# A nanobody against the NTR domain of secreted frizzled-related protein 3

The surface this nanobody covers on the NTR domain of human secreted frizzled-related protein 3 is assembled from two short helical stretches, neighbouring strands and several loop residues. It presents a mixture of charged, polar and hydrophobic side chains.

Target sequence: CKCKPIRATQKTYFRNNYNYVIRAKVKEIKTKCHDVTAVVEVKEILKSSLVNIPRDTVNLYTSSGCLCPPLNVNEEYIIMGYEDEERSRLLLVEGSIAEKWKDRLGKKVKRWDMKLRHLGL

Starting nanobody sequence: QVQLVETGGGLVQPGGSLRLSCTASGFTVYEYYMNWVRQAPGKGLEWLSGIRPRSTRTSYADSVKGRFTISRDNAKNTLYLQMNSLQPDDTAVYFCARAKNYGGSRSLGDFAYWGQGTQVTVSS

Predicted complex (target, then binder):
């Protein structure tokens, strides 16, 4: 698994068209036949998705069987990712962000999302 | 290796219609944010339309909204642009393109894969 994590910056947020943004605590990393799925407890939804995000746990699916960046169980992250609308799945795939949660980062992302919506994007 | 090949350009009278095709190889169009971009003579690149991966949701530049329709055929791995009500200022080379990232980019500078383009000329 080759992994080049993406840092959360305003430039990246504006460019990468994330479908969802959540604050989540990692509960489990499932590996089955080279498929990797992160099971996370949703603490906050910062940007909602067309796919329903329950307020307890949700699965984040990879497309390559590769989890990038690596996630540590019991740590909280801000996660920015994509959706598979047809399968009702949240994706953690190439271009996605997962950074350790910090209140300061959460506030920045909320401001970036407000600015993006104000610009009609 | 990723390839994009545009076809369907040509000469058309004002008010006319054309459908452009973009056949992809080396990747699945359903899985990436796919885009149409044009370059008019003497001008820069203008993003026109995009279609979201694994979704039917589309977006359009104001200049073409209501006249152009993006679609794809996943069985043929082909992206389409239906262009109606064409006017002389639609004259341009039309490209299909995508970024490296699954979810695409709002910056044309991040588009990594481009076709060779197909010429559309709108003239009476």
């Amino acid at each position: 698994c080759k992994c080049k994590p993406i840092r959360a910056t305003q430039k990246t947020y504006f460019r990468n068209n994330y479908n969802y943004v959540i604050r989540a605590k990692v509960k489990e990393i499932k590996t089955k036949c080279h498929d990797v799925t992160a099971v996370v407890e949703v603490k906050e939804i910062l940007k909602s998705s067309l796919v329903n995000i329950p307020r307890d746990t949700v699965n984040l699916y990879t497309s390559s069987g590769c989890l990038c960046p690596p996630l540590n169980v019991n740590e909280e992250y801000i996660i920015m990712g994509y959706e598979d609308e047809e399968r009702s799945r949240l994706l953690l795939v190439e271009g996605s962000i997962a950074e350790k949660w910090k209140d300061r980062l959460g506030k920045k992302v909320k401001r970036w999302d407000m600015k993006l919506r104000h610009l009609g994007l | 290796q990723v390839q994009l090949v545009e076809t369907g350009g040509g000469l058309v009278q004002p008010g006319g219609s054309l459908r452009l095709s973009c056949t992809a190889s080396g990747f699945t169009v359903y899985e990436y944010y796919m885009n149409w971009v044009r370059q008019a003579p003497g001008k820069g690149l203008e993003w026109l339309s995009g279609i979201r991966p694994r979704s039917t949701r589309t977006s359009y530049a104001d200049s073409v909204k209501g006249r152009f329709t993006i679609s794809r055929d996943n069985a043929k791995n082909t992206l389409y642009l239906q262009m109606n009500s064409l006017q002389p200022d639609d004259t341009a080379v039309y490209f299909c393109a995508r970024a490296k990232n699954y979810g695409g980019s709002r910056s044309l500078g991040d588009f990594a894969y481009w076709g060779q383009g197909t010429q559309v000329t709108v003239s009476s």

Each round applies substitutions to the working design, the best variant so far. All structures and binding outcomes are computed predictions, not measurements. Residues are numbered sequentially along each chain, not by an antibody convention.

## 1. Ser55Arg

Ser55Arg puts a long, positive side chain into CDR2. The starting nanobody cannot be placed reliably on the target, so Ser55 has no known partners. After the substitution, predicted affinity is just as poor. The placement stays uncertain, and serine is retained.

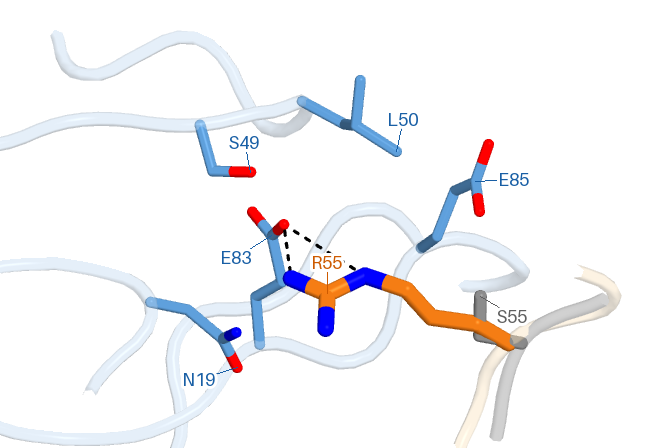
Ser55Arg, with the old side chain in gray, the new one in orange, and target residues including Leu50, Glu83 and Glu85 in blue. Only one of the repeated predictions is pictured each time, with dashes for its possible hydrogen bonds; the text counts only contacts that most of the models share.

## 2. Tyr30Arg/Gly103Ser/Gly109Glu

This round replaces a CDR1 tyrosine and two CDR3 glycines, none with assignable contacts. The predicted consequence is binding preserved at the same poor level. No dependable binding mode emerges, and the substitutions are set aside.

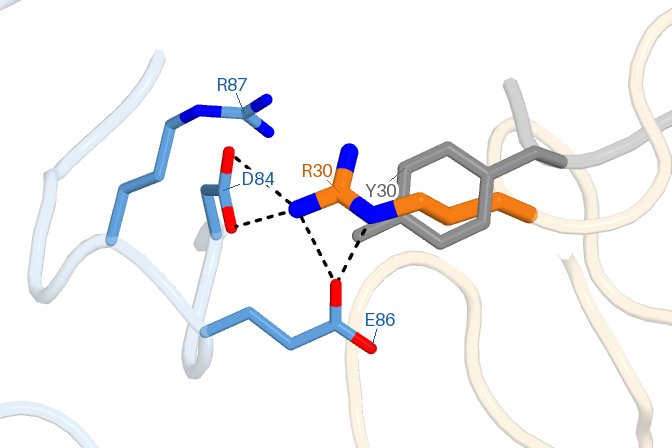
Tyr30Arg with target residues Asp84, Glu86 and Arg87.

## 3. Arg52Tyr

Arg52Tyr trades a CDR2 charge, its partners undefined, for an aromatic ring. As far as predicted binding goes, the change is neutral. Neither variant docks convincingly, so the tie says little about this position. Arginine stays.

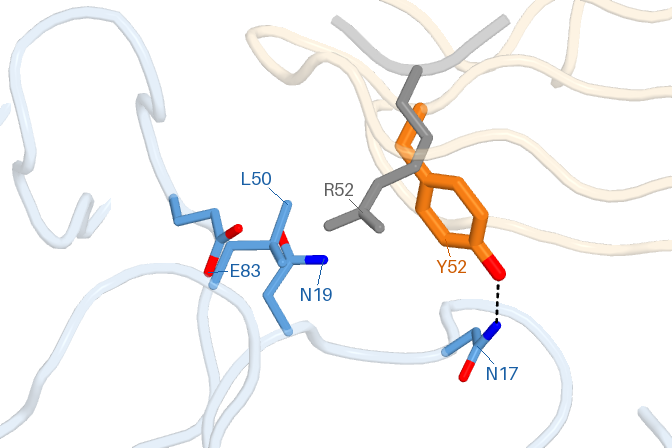
Arg52Tyr with target residues Asn17, Asn19, Leu50 and Glu83.

## 4. Tyr30Arg/Arg54Phe/Arg106Thr

CDR1 gains an arginine while CDR2 and CDR3 each lose one, all at positions with unresolved contacts. Benchmarked against the working design, the variant ranks equally poorly for predicted binding. Its orientation is still unsettled, and nothing is carried forward.

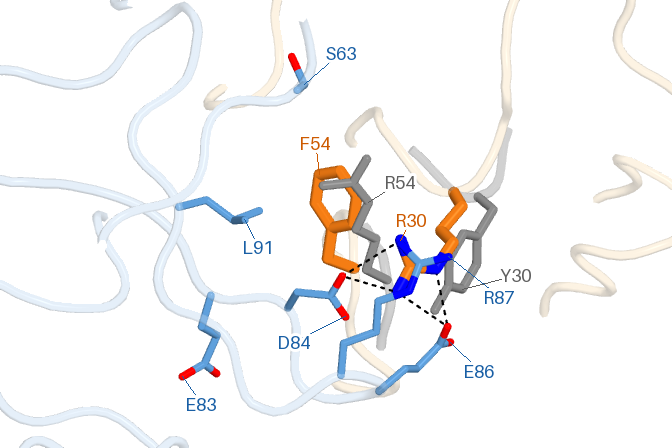
Arg54Phe and Tyr30Arg with target residues including Asp84, Glu86 and Leu91.

## 5. Ser107Asp

Ser107Asp places a negative charge in CDR3, where the serine has no established partner. According to the model, it likely has no effect on binding. There is still no reliable interface to interpret, and the working design stands.

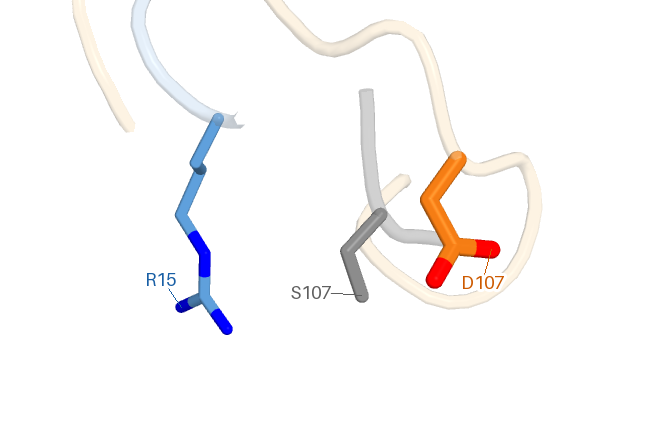
Ser107Asp with target residue Arg15.

## 6. Tyr30Arg

The CDR1 substitution now comes alone, with the tyrosine's contacts still unknown. After Tyr30Arg, predicted affinity is slightly higher, and the variant becomes the working design. Its placement remains doubtful, so no contact explains the gain. The accompanying substitutions in rounds 2 and 4 may have masked so small an effect.

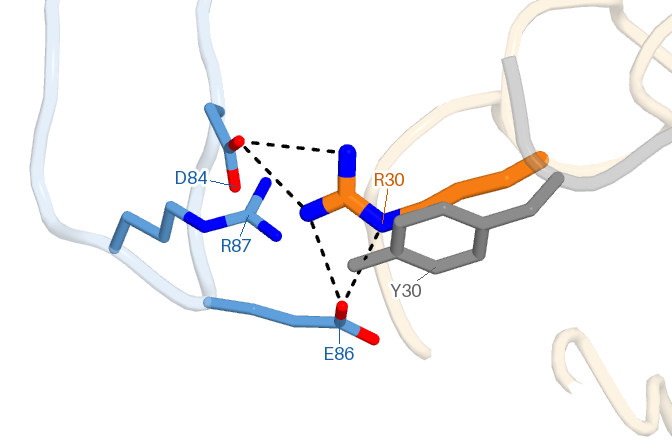
Tyr30Arg with target residues Asp84, Glu86 and Arg87.

## 7. Lys100Arg/Gly104Val/Ser107Asn

Three CDR3 residues without defined partners change together. The predicted consequence is greatly strengthened binding, and all three substitutions are carried forward.

The nanobody now takes a well-defined position. Its Arg100 lies against target Arg15 despite their like charges, Val104 grazes target Asn17, and Asn107 makes no lasting contact. These modest contacts hardly explain so large a gain. Valine may restrict a loop that glycine left flexible, and arginines can stack their flat guanidinium groups, but no single substitution can be credited.

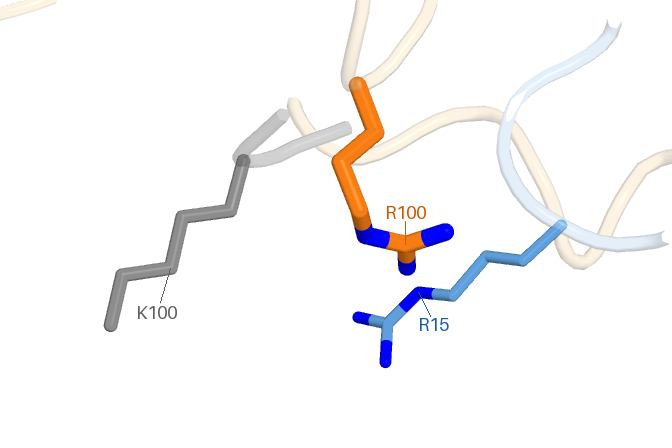
Lys100Arg with target residue Arg15.

## 8. Arg52Ile

Arg52 in CDR2, here changed to isoleucine, rests on target Leu50 and forms a salt bridge with target Glu83. As far as predicted binding goes, Arg52Ile is strongly detrimental, and arginine stays. The variant has no reliable placement. Isoleucine could suit a leucine neighbour, but it lacks the reach and charge to engage the glutamate, which probably helps anchor this interface.

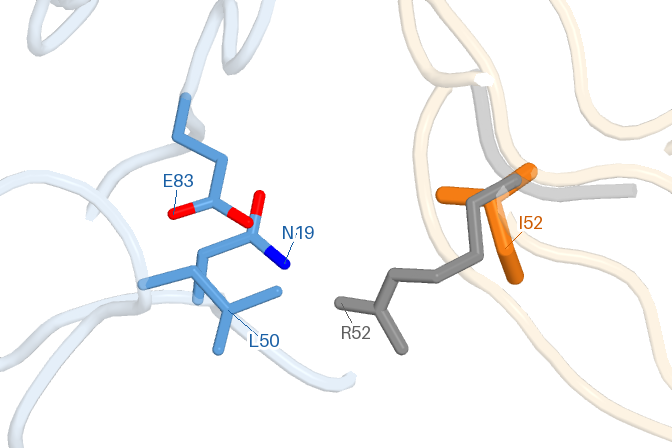
Arg52Ile with target residues Asn19, Leu50 and Glu83.

## 9. Asn101His

Asn101 in CDR3 hydrogen-bonds to the backbone of target Arg15 and to target Asn16, against which it also packs. Benchmarked against the working design, the Asn101His variant ranks far lower for predicted binding and is dropped. It no longer docks convincingly. Histidine can form hydrogen bonds too, but its larger ring probably cannot reproduce the small amide's geometry.

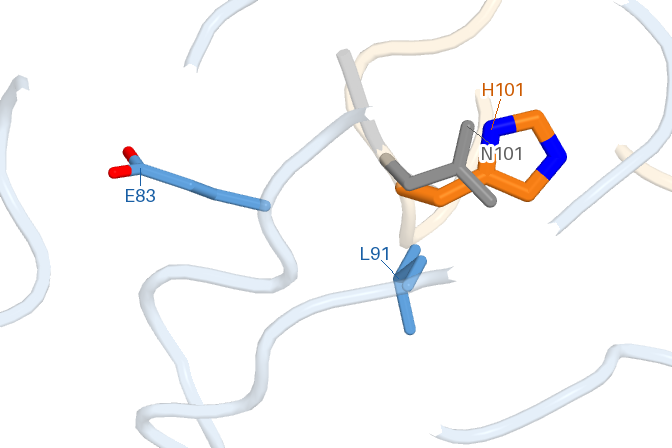
Asn101His with target residues Glu83 and Leu91, the old binder laid onto the new pose.

## 10. Ala99Leu

Ala99Leu enlarges a CDR3 residue that has no persistent contact with the target. According to the model, it likely enhances binding, and it joins the working design.

Leu99 only brushes target Asn17, but nearby Asn101 of the nanobody rearranges its contacts. It exchanges its earlier hydrogen bond to target Asn16 for one to that residue's backbone, and gains both packing and a hydrogen bond with target Asn17. The leucine may therefore act indirectly, by adjusting how the loop sits.

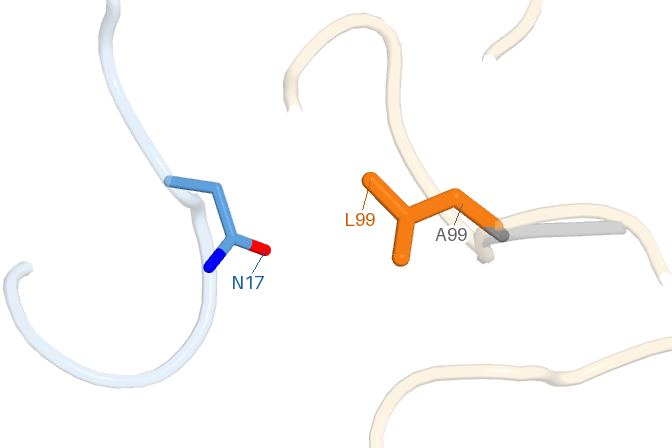
Ala99Leu with target residue Asn17.

## 11. Arg54Asn/Ser105Asn/Arg106Gly

Of the three residues replaced, Arg54 in CDR2 packs against target Asp84 and Leu91, forms a salt bridge with that aspartate, and makes backbone-to-backbone hydrogen bonds with target Glu85 and Glu86. In CDR3, Ser105 skims target Asn17 and Arg106 has no steady partner.

After these substitutions, predicted affinity is far lower, and the working design stands. No dependable binding mode remains. Losing Arg54 is the most plausible cause, although this round does not isolate it.

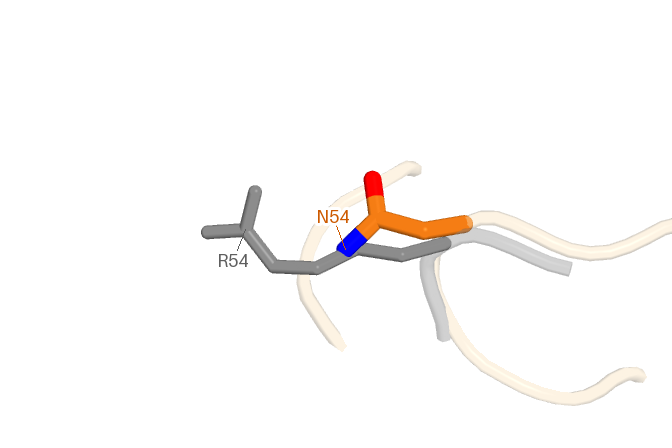
Arg54Asn, the old binder laid onto the new pose, with no target residue near enough to draw.

## 12. Arg57Tyr

Arg57 in CDR2 lies against target Leu50 and Glu85, forming a salt bridge with the latter. The predicted consequence of Arg57Tyr is greatly weakened binding, so arginine is retained.

Tyr57 still meets the leucine but loses the glutamate. Elsewhere, nanobody Arg30 loses its salt bridge to target Asp84, while framework Arg72 gains one to target Glu86. Packing alone appears insufficient at position 57, where charge pairing probably matters as well.

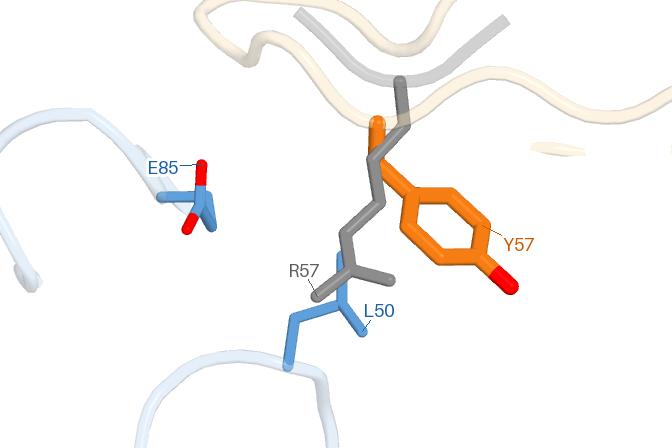
Arg57Tyr with target residues Leu50 and Glu85.

## 13. Thr56Arg/Arg100Leu/Tyr102Asn

Before these substitutions, Thr56 in CDR2 lightly touches target Glu86. In CDR3, Arg100 lies against target Arg15, and Tyr102 against target Tyr82 and Val93. As far as predicted binding goes, the combination is strongly detrimental, and it is discarded. The variant cannot be placed with confidence. Removing the aromatic ring from its hydrophobic neighbours may be costly, but either other change could contribute.

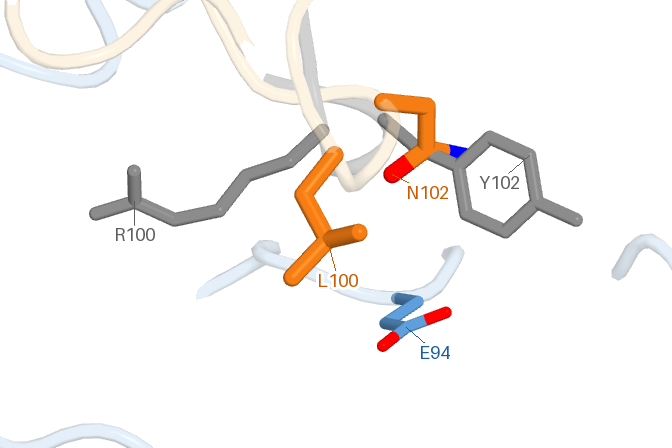
Tyr102Asn and Arg100Leu with target residue Glu94, the old binder laid onto the new pose.

## 14. Arg57His/Tyr102His/Gly103Asn

Histidines replace Arg57, partner of target Leu50 and Glu85, and Tyr102, partner of target Tyr82 and Val93. Asparagine replaces Gly103, which grazes target Asn17, Asn19 and Tyr82. Benchmarked against the working design, the variant ranks far lower for predicted binding and is not kept.

Its orientation is unresolved. A mostly neutral histidine would replace the salt bridge poorly, and there may be little room at position 103, but the three effects cannot be separated.

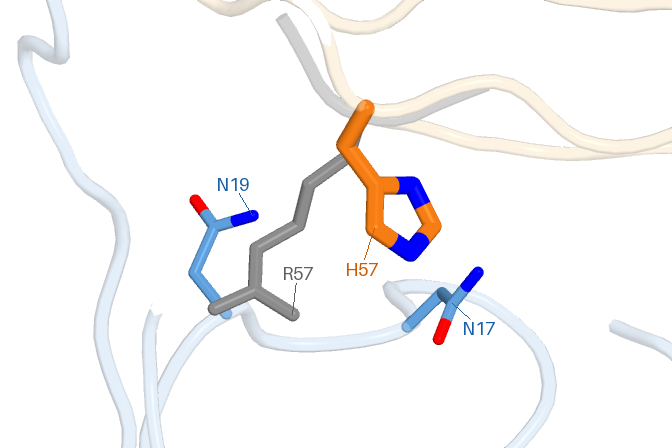
Arg57His with target residues Asn17 and Asn19, the old binder laid onto the new pose.

## 15. Arg54Phe

Arg54, which engages target Asp84, Leu91 and the backbone of Glu85 and Glu86, now changes alone. According to the model, Arg54Phe likely diminishes binding greatly, and arginine stays.

Phe54 keeps the packing on Asp84 and the backbone bond to Glu86, but loses the salt bridge, the Leu91 contact and the backbone bond to Glu85. Nanobody Arg30 also loses its salt bridge to target Asp84, and Arg57 its packing on target Leu50. New contacts from the Ser55 backbone to target Glu86 and from Tyr102 to target Glu94 apparently do not compensate. Bulk seems a poor substitute for positive charge here.

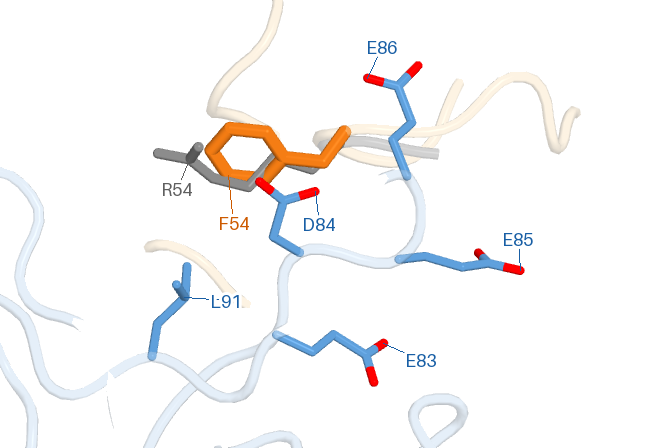
Arg54Phe with target residues Glu83, Asp84, Glu85, Glu86 and Leu91.

## 16. Arg54Tyr/Arg100Glu/Asn101Gln

This round alters Arg54, paired with target Asp84; Arg100, beside target Arg15; and Asn101, hydrogen-bonded along target Arg15 to Asn17. After the substitutions, predicted affinity is far lower, and the working design stands.

No reliable placement survives. Glutamate might be expected to complement target Arg15, but any such benefit is probably outweighed by losing the Arg54 salt bridge and lengthening the amide at position 101. The individual effects remain unknown.

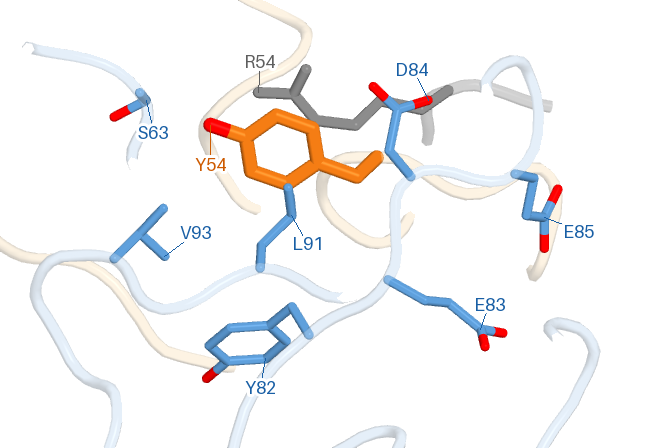
Arg54Tyr with target residues including Glu83, Asp84, Glu85 and Leu91.

## The final design and what the target favors

The best variant overall is the working design from round 10, carrying Tyr30Arg/Ala99Leu/Lys100Arg/Gly104Val/Ser107Asn. It ranks far above the start for predicted binding and has a confidently modelled interface.

Final sequence: QVQLVETGGGLVQPGGSLRLSCTASGFTVREYYMNWVRQAPGKGLEWLSGIRPRSTRTSYADSVKGRFTISRDNAKNTLYLQMNSLQPDDTAVYFCARLRNYGVSRNLGDFAYWGQGTQVTVSS

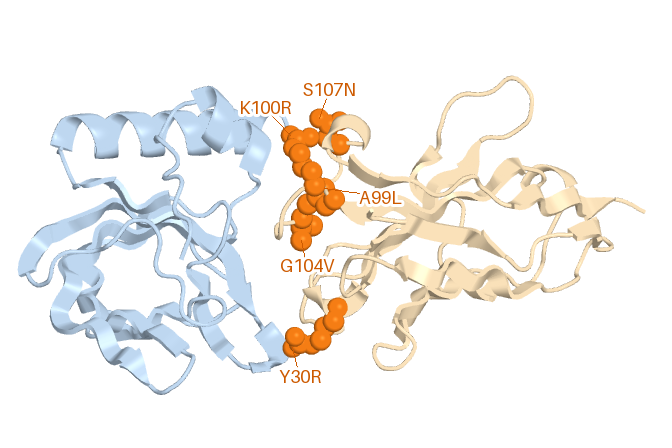
The final complex, with the target in pale blue, the nanobody in pale orange and side chains that differ from the start as orange spheres.

The predictions favor long, positive side chains facing the target's acidic run from Glu83 to Glu86. Nanobody Arg52 pairs with Glu83, Arg54 with Asp84, Arg57 with Glu85, and Arg30 with both Asp84 and Glu86. The three CDR2 arginines also pack against target Leu50 or Leu91, and Ser55 adds a hydrogen bond to target Glu85.

In CDR3, they favor a compact amide at position 101 to hydrogen-bond along target Arg15 to Asn17, with leucine rather than alanine at 99. Aromatic Tyr102 covers target Tyr82 and Val93, and Asp110 hydrogen-bonds to target Asn17, though neither is tested alone. Nanobody Arg100, Val104 and Asn107 are supported only as a group.

The changes to avoid, on these predictions, are hydrophobic or aromatic replacements for the CDR2 arginines and a larger side chain at position 101. Nor should the like-charge contact of Arg100 be assumed to need repair: both variants that remove it fare far worse in predicted binding, although each carries other substitutions.